# A minibinder against an F5/8 type C domain

## The starting design

The target is an F5/8 type C domain-containing protein from Bacteroidota, possibly just one domain of it. The binding effects described here come from computed structures, and nothing is measured.

Target sequence: MVVSNYGTEEKIVSDSTSIIQIKETMNGINWNEFHQVILSTDDHNWIEVGGSLIEDGLSSVYEENGQSFIINKPPSSIDHMTGILISYFNGDGKFKQENKYK

Starting binder, 94 residues: PPPPDDDDFDDQELDELVEAIRSGNAEAVRRVMRRVMFRYLARQARRRLRRIFRRFRRRRGDSNGMYLVVFQMSRENRRQIYELLMAVVRRRLQ

In silico complex, binder last:
């Protein structure tokens, strides 16, 4: 499914996610182009990682209970962002412990 | 599709950006501008998630499942958002 909004394209990868799907999705993206990858339980609780390796750098934002938090230092790699998503999926809070968000 | 909405720019971060510009600190401008843009883009993604959740709520039961969604954004779209940000900043500088 493709929906354009100022040239934005979106693709629903899964409505029932697994760690394997997270890894495959992150590894399958051409990160020379700007992408955002989102895990969500509902429209008030979600985490986003994204950016590009060429121009924009990388970032992460999460929302909890109507409040958003952005990572203070850019993620160092796509693998770093993948680890953030896996931590969120597991609900273990490591992404917030290992990265400063504000 | 709705047009870009400058309400997704965080007012406190916009003030910080204006202050960095007035101080002439190029490194601060770059750092704050980057943060403003990334938060804006994440908030835009949240609005798109609402449409996605409306479509998938009927098929999705409760609990345990998470949606995994990928957005790709064109360089042209990012440029348009940057131009909106600069228009907002210019108004605050006047």
């Amino acid at each position: 499914m493709v929906v354009s909004n100022y040239g934005t394209e979106e693709k629903i990868v899964s409505d029932s996610t697994s760690i394997i799907q997270i890894k495959e999705t992150m590894n399958g993206i051409n990160w020379n182009e700007f992408h955002q990858v989102i895990l969500s339980t509902d429209d008030h609780n979600w985490i986003e990682v994204g950016g590009s390796l060429i121009e924009d750098g990388l970032s992460s934002v999460y929302e909890e209970n109507g409040q958003s938090f952005i990572i203070n230092k850019p993620p160092s790699s796509i693998d770093h962002m993948t680890g953030i998503l896996i931590s969120y999926f597991n609900g273990d809070g490591k992404f917030k412990q290992e990265n400063k968000y504000k | 599709p709705p047009p870009p909405d400058d309400d997704d720019f965080d007012d406190q971060e916009l003030d910080e950006l204006v202050e960095a510009i007035r101080s002439g600190n190029a490194e601060a401008v770059r750092r704050v501008m980057r943060r403003v843009m990334f938060r804006y883009l994440a908030r835009q993604a949240r609005r798109r998630l609402r449409r996605i959740f409306r479509r998938f709520r009927r098929r999705r039961g409760d609990s345990n499942g998470m949606y995994l969604v990928v957005f790709q954004m064109s360089r042209e779209n990012r440029r348009q958002i940057y131009e909106l940000l600069m228009a907002v900043v210019r108004r605050r500088l006047q």

The binder's long, arginine-rich helix 2 lies across the target's strands. A loop leads into the binder's own strand, residues 67 to 73, which pairs through its backbone with target residues 9 to 14 on one side and 34 to 40 on the other. Helix 3 reaches target Glu55 and Asp56. Each mutant is built on, and compared with, the best design so far.

## Helices 2 and 3

R34E+F38Q+F53Y+R55L changes helix 2. Binder Arg34 hydrogen-bonds to the backbone of target Asp56 and Leu58, Phe38 rests against target Phe34, Gly51, Asp56 and Ser59, and Phe53 covers target Ser40 to Asp42. Arg55 has no stable partner. The calculation disfavors the mutant. Tyr53 gains hydrogen bonds, but Glu34 loses hold of the target and Gln38 keeps only target Ser59. Those losses, and a negative charge near an acidic loop, may outweigh the gain.

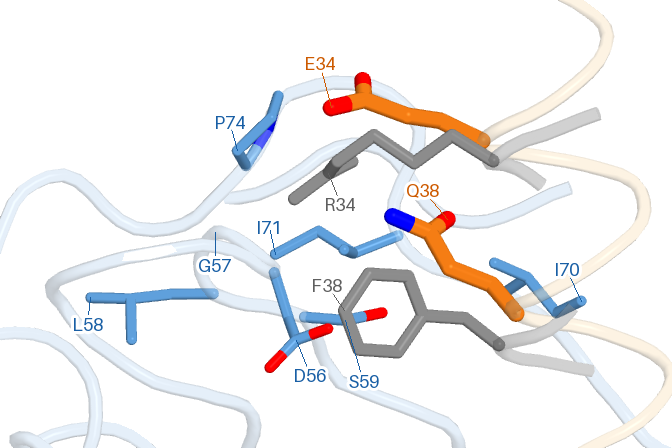
F38Q and R34E near target Asp56, Leu58, Ser59 and Pro74, with old side chains gray, new ones orange and target residues blue. Dashes in these pictures mark polar contacts in a single prediction; the discussion ignores those that don't recur across predictions.

N77A shortens a helix 3 residue that touches target Tyr6 and bonds to its backbone. The score is essentially unchanged. Alanine keeps the touch without the hydrogen bond, which therefore seems dispensable. The edit is not kept.

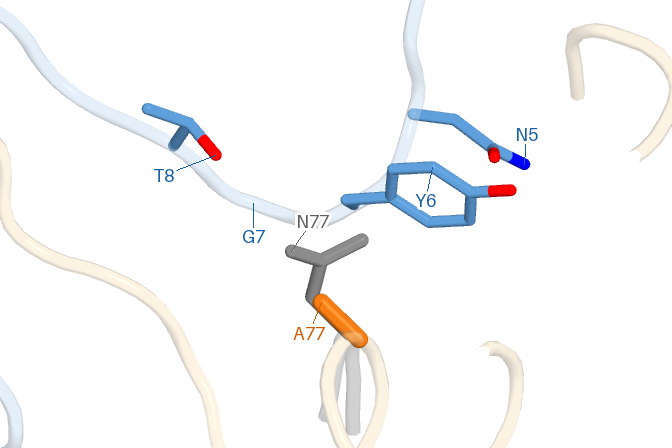
N77A beside target Asn5 to Thr8.

F38L+L41T+R55Y+F71S alters the free Arg55 and three hydrophobic residues: binder Phe38 and Leu41 both meet target Phe34, while Phe71 lies on target Thr8, Glu10, Gln36 and Ile38. This mutant is far inferior by the score, and no reliable bound arrangement emerges. Shrinking several packing side chains together plausibly removes too much support, though no single edit can be blamed.

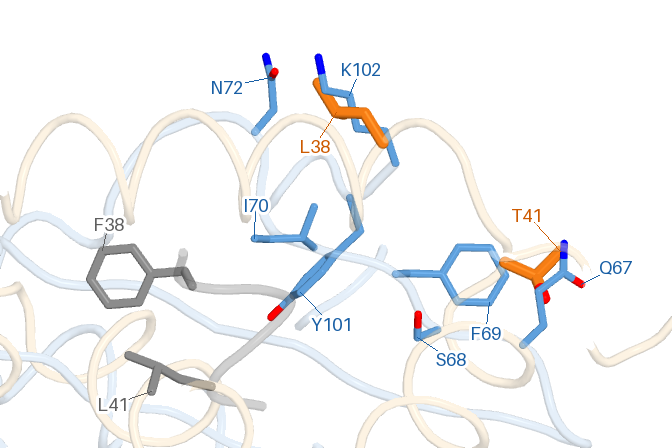
F38L and L41T, with the mutant laid onto the earlier design's pose, shown with target Gln67 to Ile70, Tyr101 and Lys102.

L41Y places an aromatic ring in helix 2, where leucine touches target Phe34 and bonds through its backbone to target Gln36. It is predicted to boost binding and is carried forward. Tyrosine has the same partners, so the contacts do not explain the gain; a broader ring may simply fit better against the target's phenylalanine.

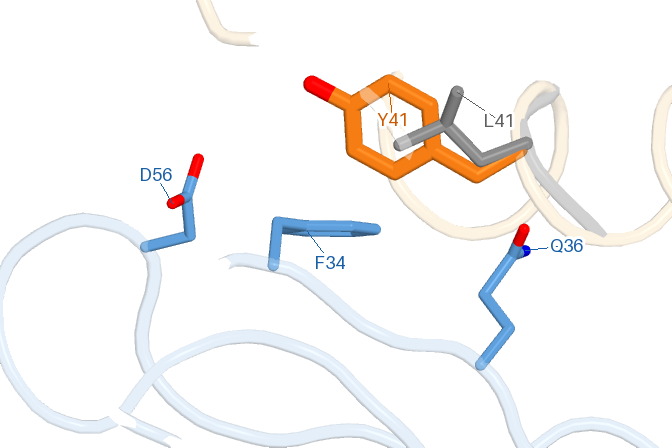
L41Y with target Phe34, Gln36 and Asp56.

F38H+R46G+F53Y+M66Q comes next. Binder Phe38 sits by target Phe34 and Asp56, and Arg46 bonds to target Asp43, His44 and Glu63. Phe53 now covers target Ser40, Asp42 and Asp43, while loop residue Met66 nestles among target Leu39, Thr41, Tyr88 and Phe89. The calculation favors the combination, and all four edits are kept.

His38 bonds to the backbone of target Asp56, and Tyr53 bonds to target Ser40 and the Asp42 backbone. Gly46 gives up the arginine's bonds, and Gln66 loses target Tyr88. Rings able to hydrogen-bond may suit these polar patches, but the credit cannot be divided, and F53Y also appears in the disfavored first mutant.

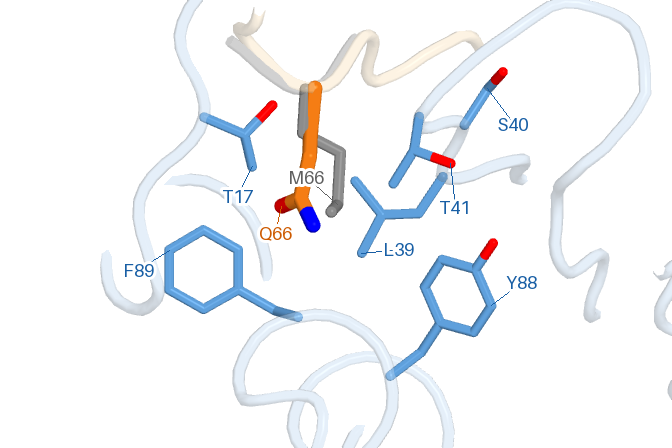
M66Q among target Thr17, Leu39, Thr41, Tyr88 and Phe89.

Y41L returns leucine to the position where binder Tyr41 lies against target Phe34. This is expected to hurt. The partners again stay the same, but the preference for tyrosine over leucine now holds in two backgrounds.

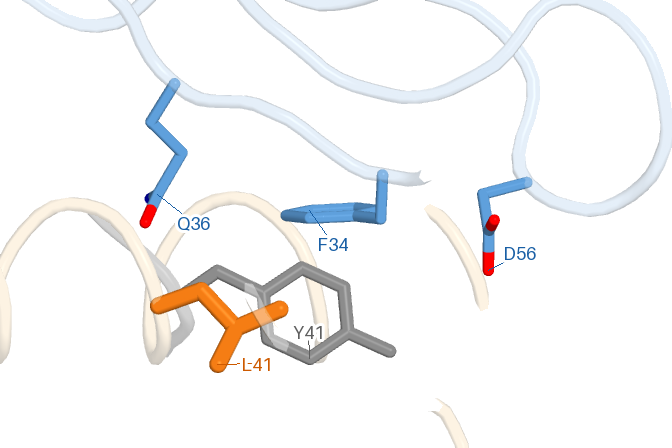
Y41L with target Phe34, Gln36 and Asp56.

## The strand and its surroundings

R34F+Y41F+V69M+Q72H spans helix 2 and the strand. Binder Arg34 bonds to the target's Asp56 loop, Tyr41 meets target Phe34, Val69 pairs with target Ile38, and Gln72 bonds to target His35. The mutant is predicted to diminish binding. Met69 adds packing on target Ile12, and His72 bonds to target Glu33, but the phenylalanine at binder position 34 cannot make arginine's hydrogen bonds. That loss or the missing hydroxyl at 41 could be responsible.

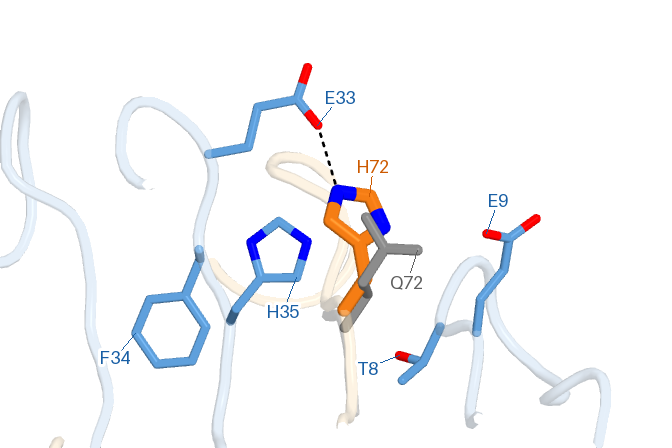
Q72H near target Glu9, Glu33, Phe34 and His35.

V70I enlarges a strand residue that touches target Ile29 and pairs with target Lys11. The calculation is indifferent, so valine stays. Isoleucine also reaches target Val13 and Thr25 but loses the backbone bond, suggesting room for extra bulk without a net reward.

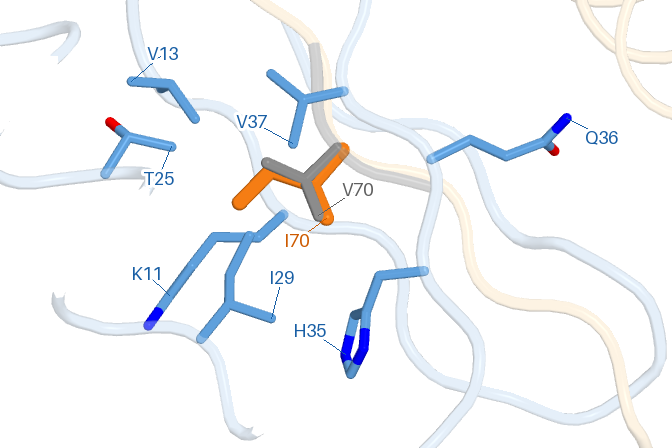
V70I among target Lys11, Val13, Thr25 and Ile29.

Y67L replaces a strand residue that rests on target Asp15 and pairs with target Ser40. It is expected neither to help nor to hurt, and is left out. Leucine keeps both contacts, so the ring appears unnecessary.

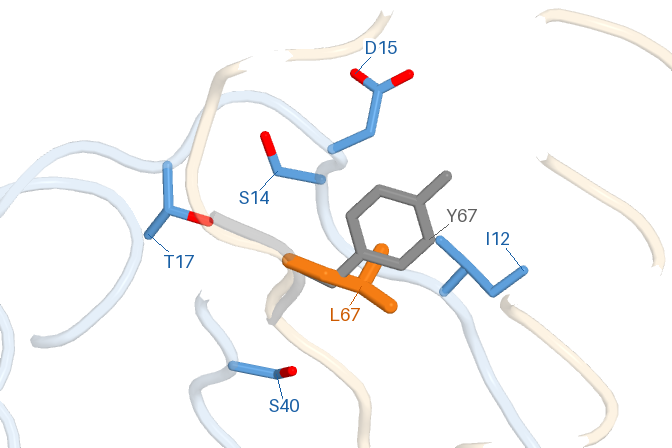
Y67L near target Ser14, Asp15 and Ser40.

R34K+Y41L+R60G+S63P changes binder Arg34 at the target's Asp56 loop, Tyr41 at target Phe34, and two residues without lasting contacts. The result is inferior by the score. Lys34 touches target Asp56 but makes neither backbone bond. Since Y41L is unfavorable alone, it may account for the decline.

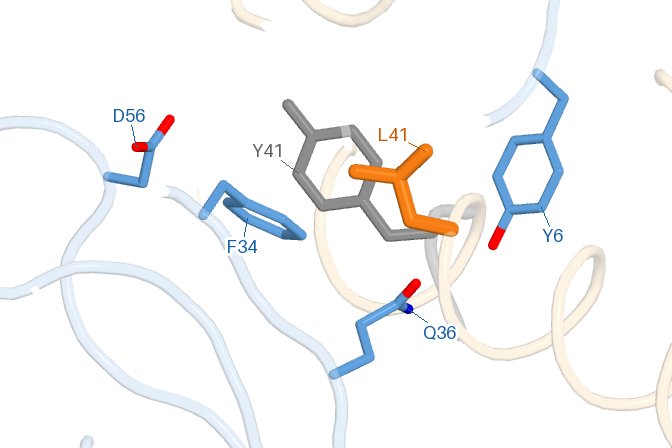
Y41L with target Tyr6, Phe34, Gln36 and Asp56.

M73V edits the end of the strand, where methionine touches target Phe34. Predicted binding holds level, and methionine is retained. Valine adds a backbone bond to that residue and touches target Gln36, while binder Arg78 loses its salt bridge to target Glu55. These changes may cancel.

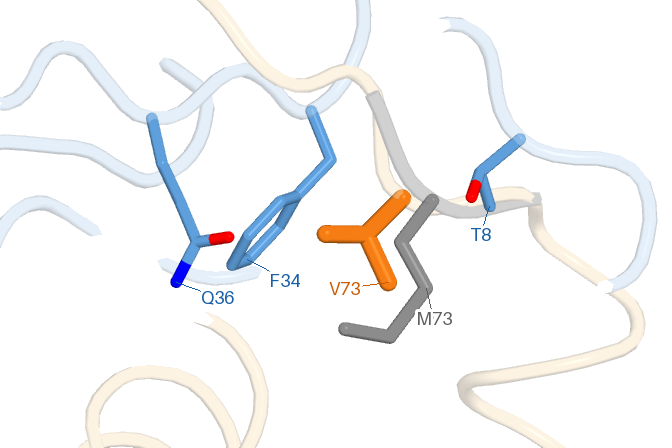
M73V near target Thr8, Phe34 and Gln36.

## The loop leading into the strand

E13L+R39F+Q66Y+L68N involves binder Glu13, which only grazes target Ile70, and Arg39, which bonds to target Ser68 and Lys102. Gln66 touches target Leu39, Thr41 and Phe89, and Leu68 sits among target Val13, Thr17, Gln21, Ile22 and Thr25. The calculation disfavors this set. Phe39 trades hydrogen bonds for packing, and Tyr66 reaches target Tyr88. Asn68 bonds to target Thr25 but loses target Ile22 and other neighbors. A polar amide in this largely hydrophobic pocket is a plausible cost, as is losing the arginine.

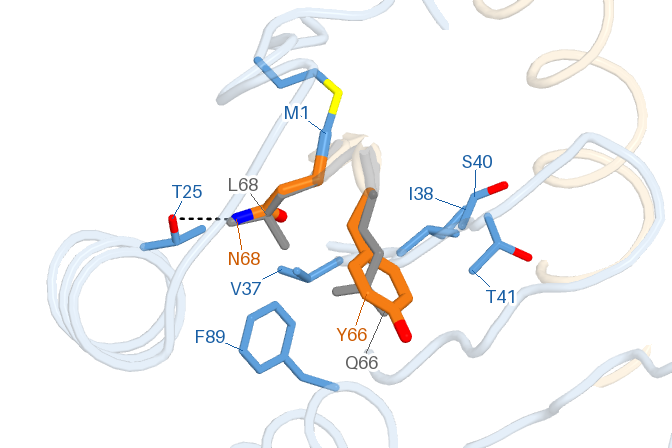
L68N and Q66Y near target Thr25, Val37, Thr41 and Phe89.

Q66Y alone replaces the glutamine lying against target Leu39, Thr41 and Phe89. The score barely moves, and glutamine stays. Tyrosine adds packing on target Tyr88 and a bond to the Phe89 backbone, with no evident benefit. The previous mutant's decline thus probably comes from its other edits.

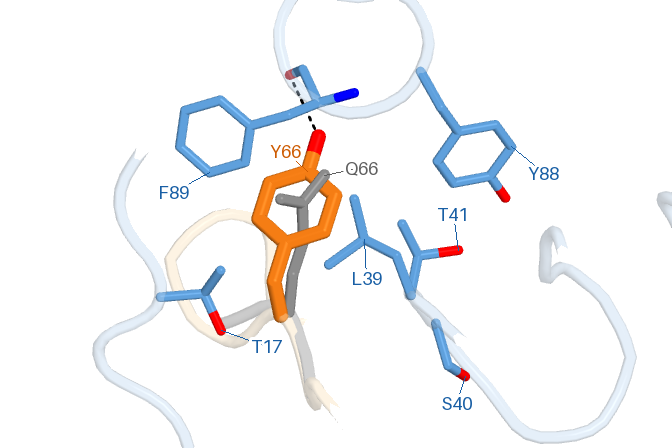
Q66Y among target Thr17, Leu39, Thr41, Tyr88 and Phe89.

## Polar side chains along the interface

R50L removes a helix 2 arginine that touches target Asp43 and forms a salt bridge with target Glu63. No clear change in binding is predicted, and the edit is dropped. Leucine keeps only the touch, so the bridge seems to contribute little.

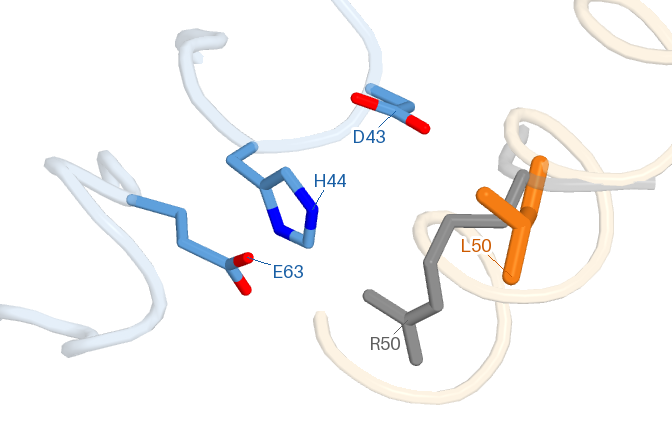
R50L near target Asp43, His44 and Glu63.

R34Q+Y67L+V70I+Q80H combines edits at binder Arg34, bonded to target Asp56 and Leu58, Tyr67 on target Asp15, Val70 on target Ile29, and the unengaged Gln80. It ties with the best design so far by the score and is not adopted. Both strand edits are neutral alone. Gln34 keeps the bond to the target's Asp56 backbone, which may be enough to stand in for arginine.

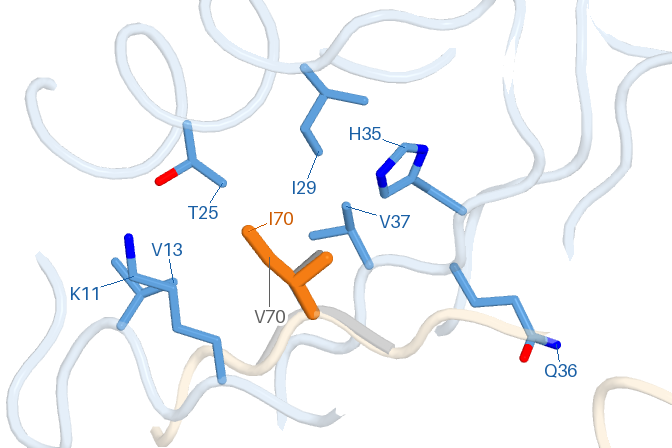
V70I among target Lys11, Val13, Thr25 and Ile29.

R51Q+I52M+R57Q+Y67H changes binder Arg51, which brushes target Asn5, Ile52 on target Ile12, the free Arg57, and Tyr67 on target Asp15. The calculation shows no preference, so nothing carries over. Met52 and His67 preserve their predecessors' contacts, and the arginines have little to lose.

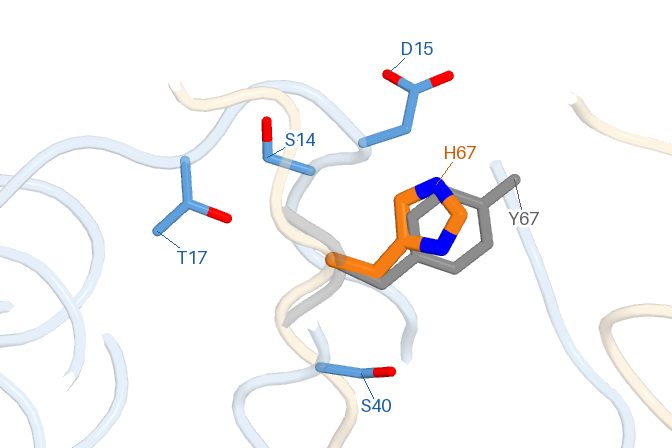
Y67H near target Ser14, Asp15, Thr17 and Ser40.

L17F+Y67L+F71R+Q72F alters binder Leu17, which has no steady partner, Tyr67 on target Asp15, Phe71 on target Glu10 and Ile38, and Gln72 at target His35. Binding is predicted to stay about the same, and the set is not kept. Arg71 preserves the packing and adds a salt bridge to target Glu10, while Phe72 lies against target Glu33 and His35. Arginine's long chain may substitute for the ring in a way that serine may not.

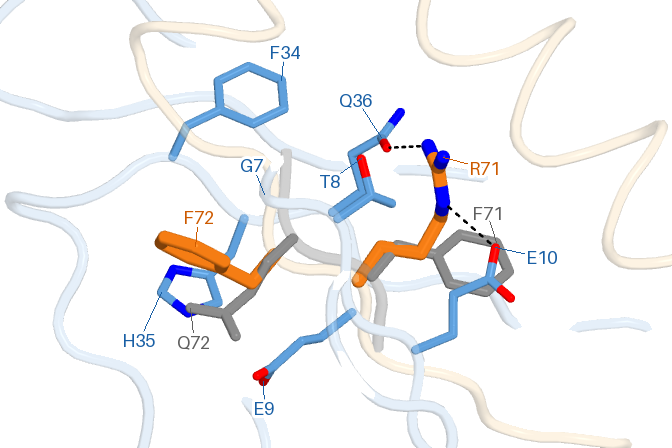
F71R and Q72F near target Glu9, Glu10, His35 and Gln36.

R78E reverses the charge of a helix 3 residue that touches target Phe34 and forms salt bridges with target Glu55 and Asp56. The edit is expected to hurt. Glu78 retains only the phenylalanine contact, and binder His38 also loses target Asp56. Repulsion from the acidic loop, in place of attraction, is the likely cause.

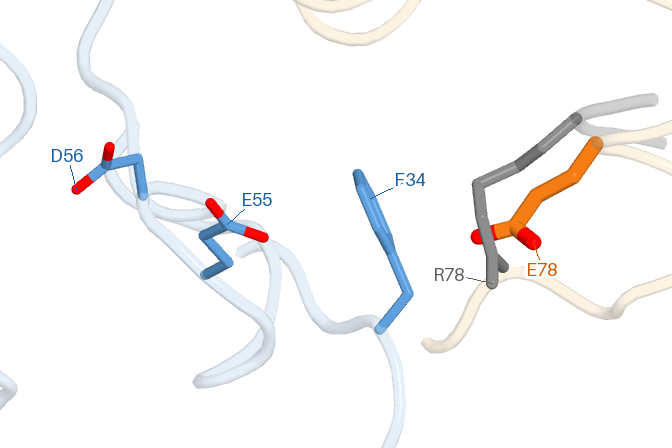
R78E with target Phe34, Glu55 and Asp56.

## What the target wants

The best design overall carries F38H+L41Y+R46G+F53Y+M66Q. It is superior to the start by the score, and its interface is predicted with confidence.

Final binder: PPPPDDDDFDDQELDELVEAIRSGNAEAVRRVMRRVMHRYYARQAGRRLRRIYRRFRRRRGDSNGQYLVVFQMSRENRRQIYELLMAVVRRRLQ

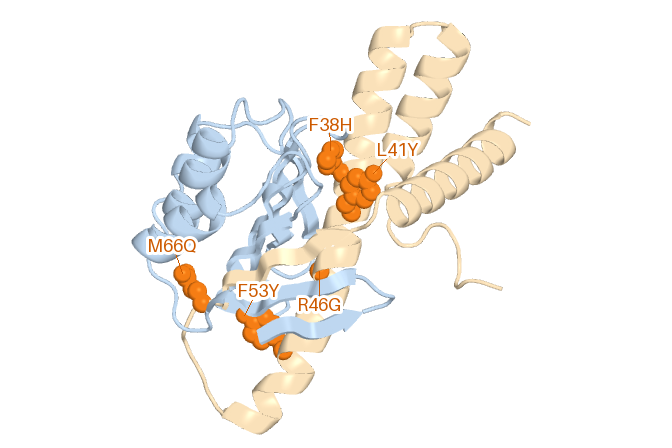
The final complex, with the target pale blue, the binder pale orange and side chains that differ from the start as orange spheres.

The predictions favor a binder strand paired with the target on both sides, with helices covering the region around target Phe34 and Asp56. The clearest preferences, both isolated by single edits, are tyrosine over leucine at binder position 41 and arginine over glutamate at 78, facing target Glu55 and Asp56.

Evidence from combined edits is weaker. It favors a hydrogen-bond donor that reaches the target's Asp56 backbone from binder position 34, and polar rings at 38 and 53. It also supports keeping Arg39, a hydrophobic Leu68 and a large side chain at 71. Binder positions 50, 66, 67, 70, 73 and 77 tolerate the replacements tried, and extra contacts there bring no predicted gain.

The changes to avoid, according to the predictions, are negative charge facing the target's acidic loop and leucine in place of Tyr41, and probably also a polar residue at 68 or shrinking binder positions 38, 41 and 71 together.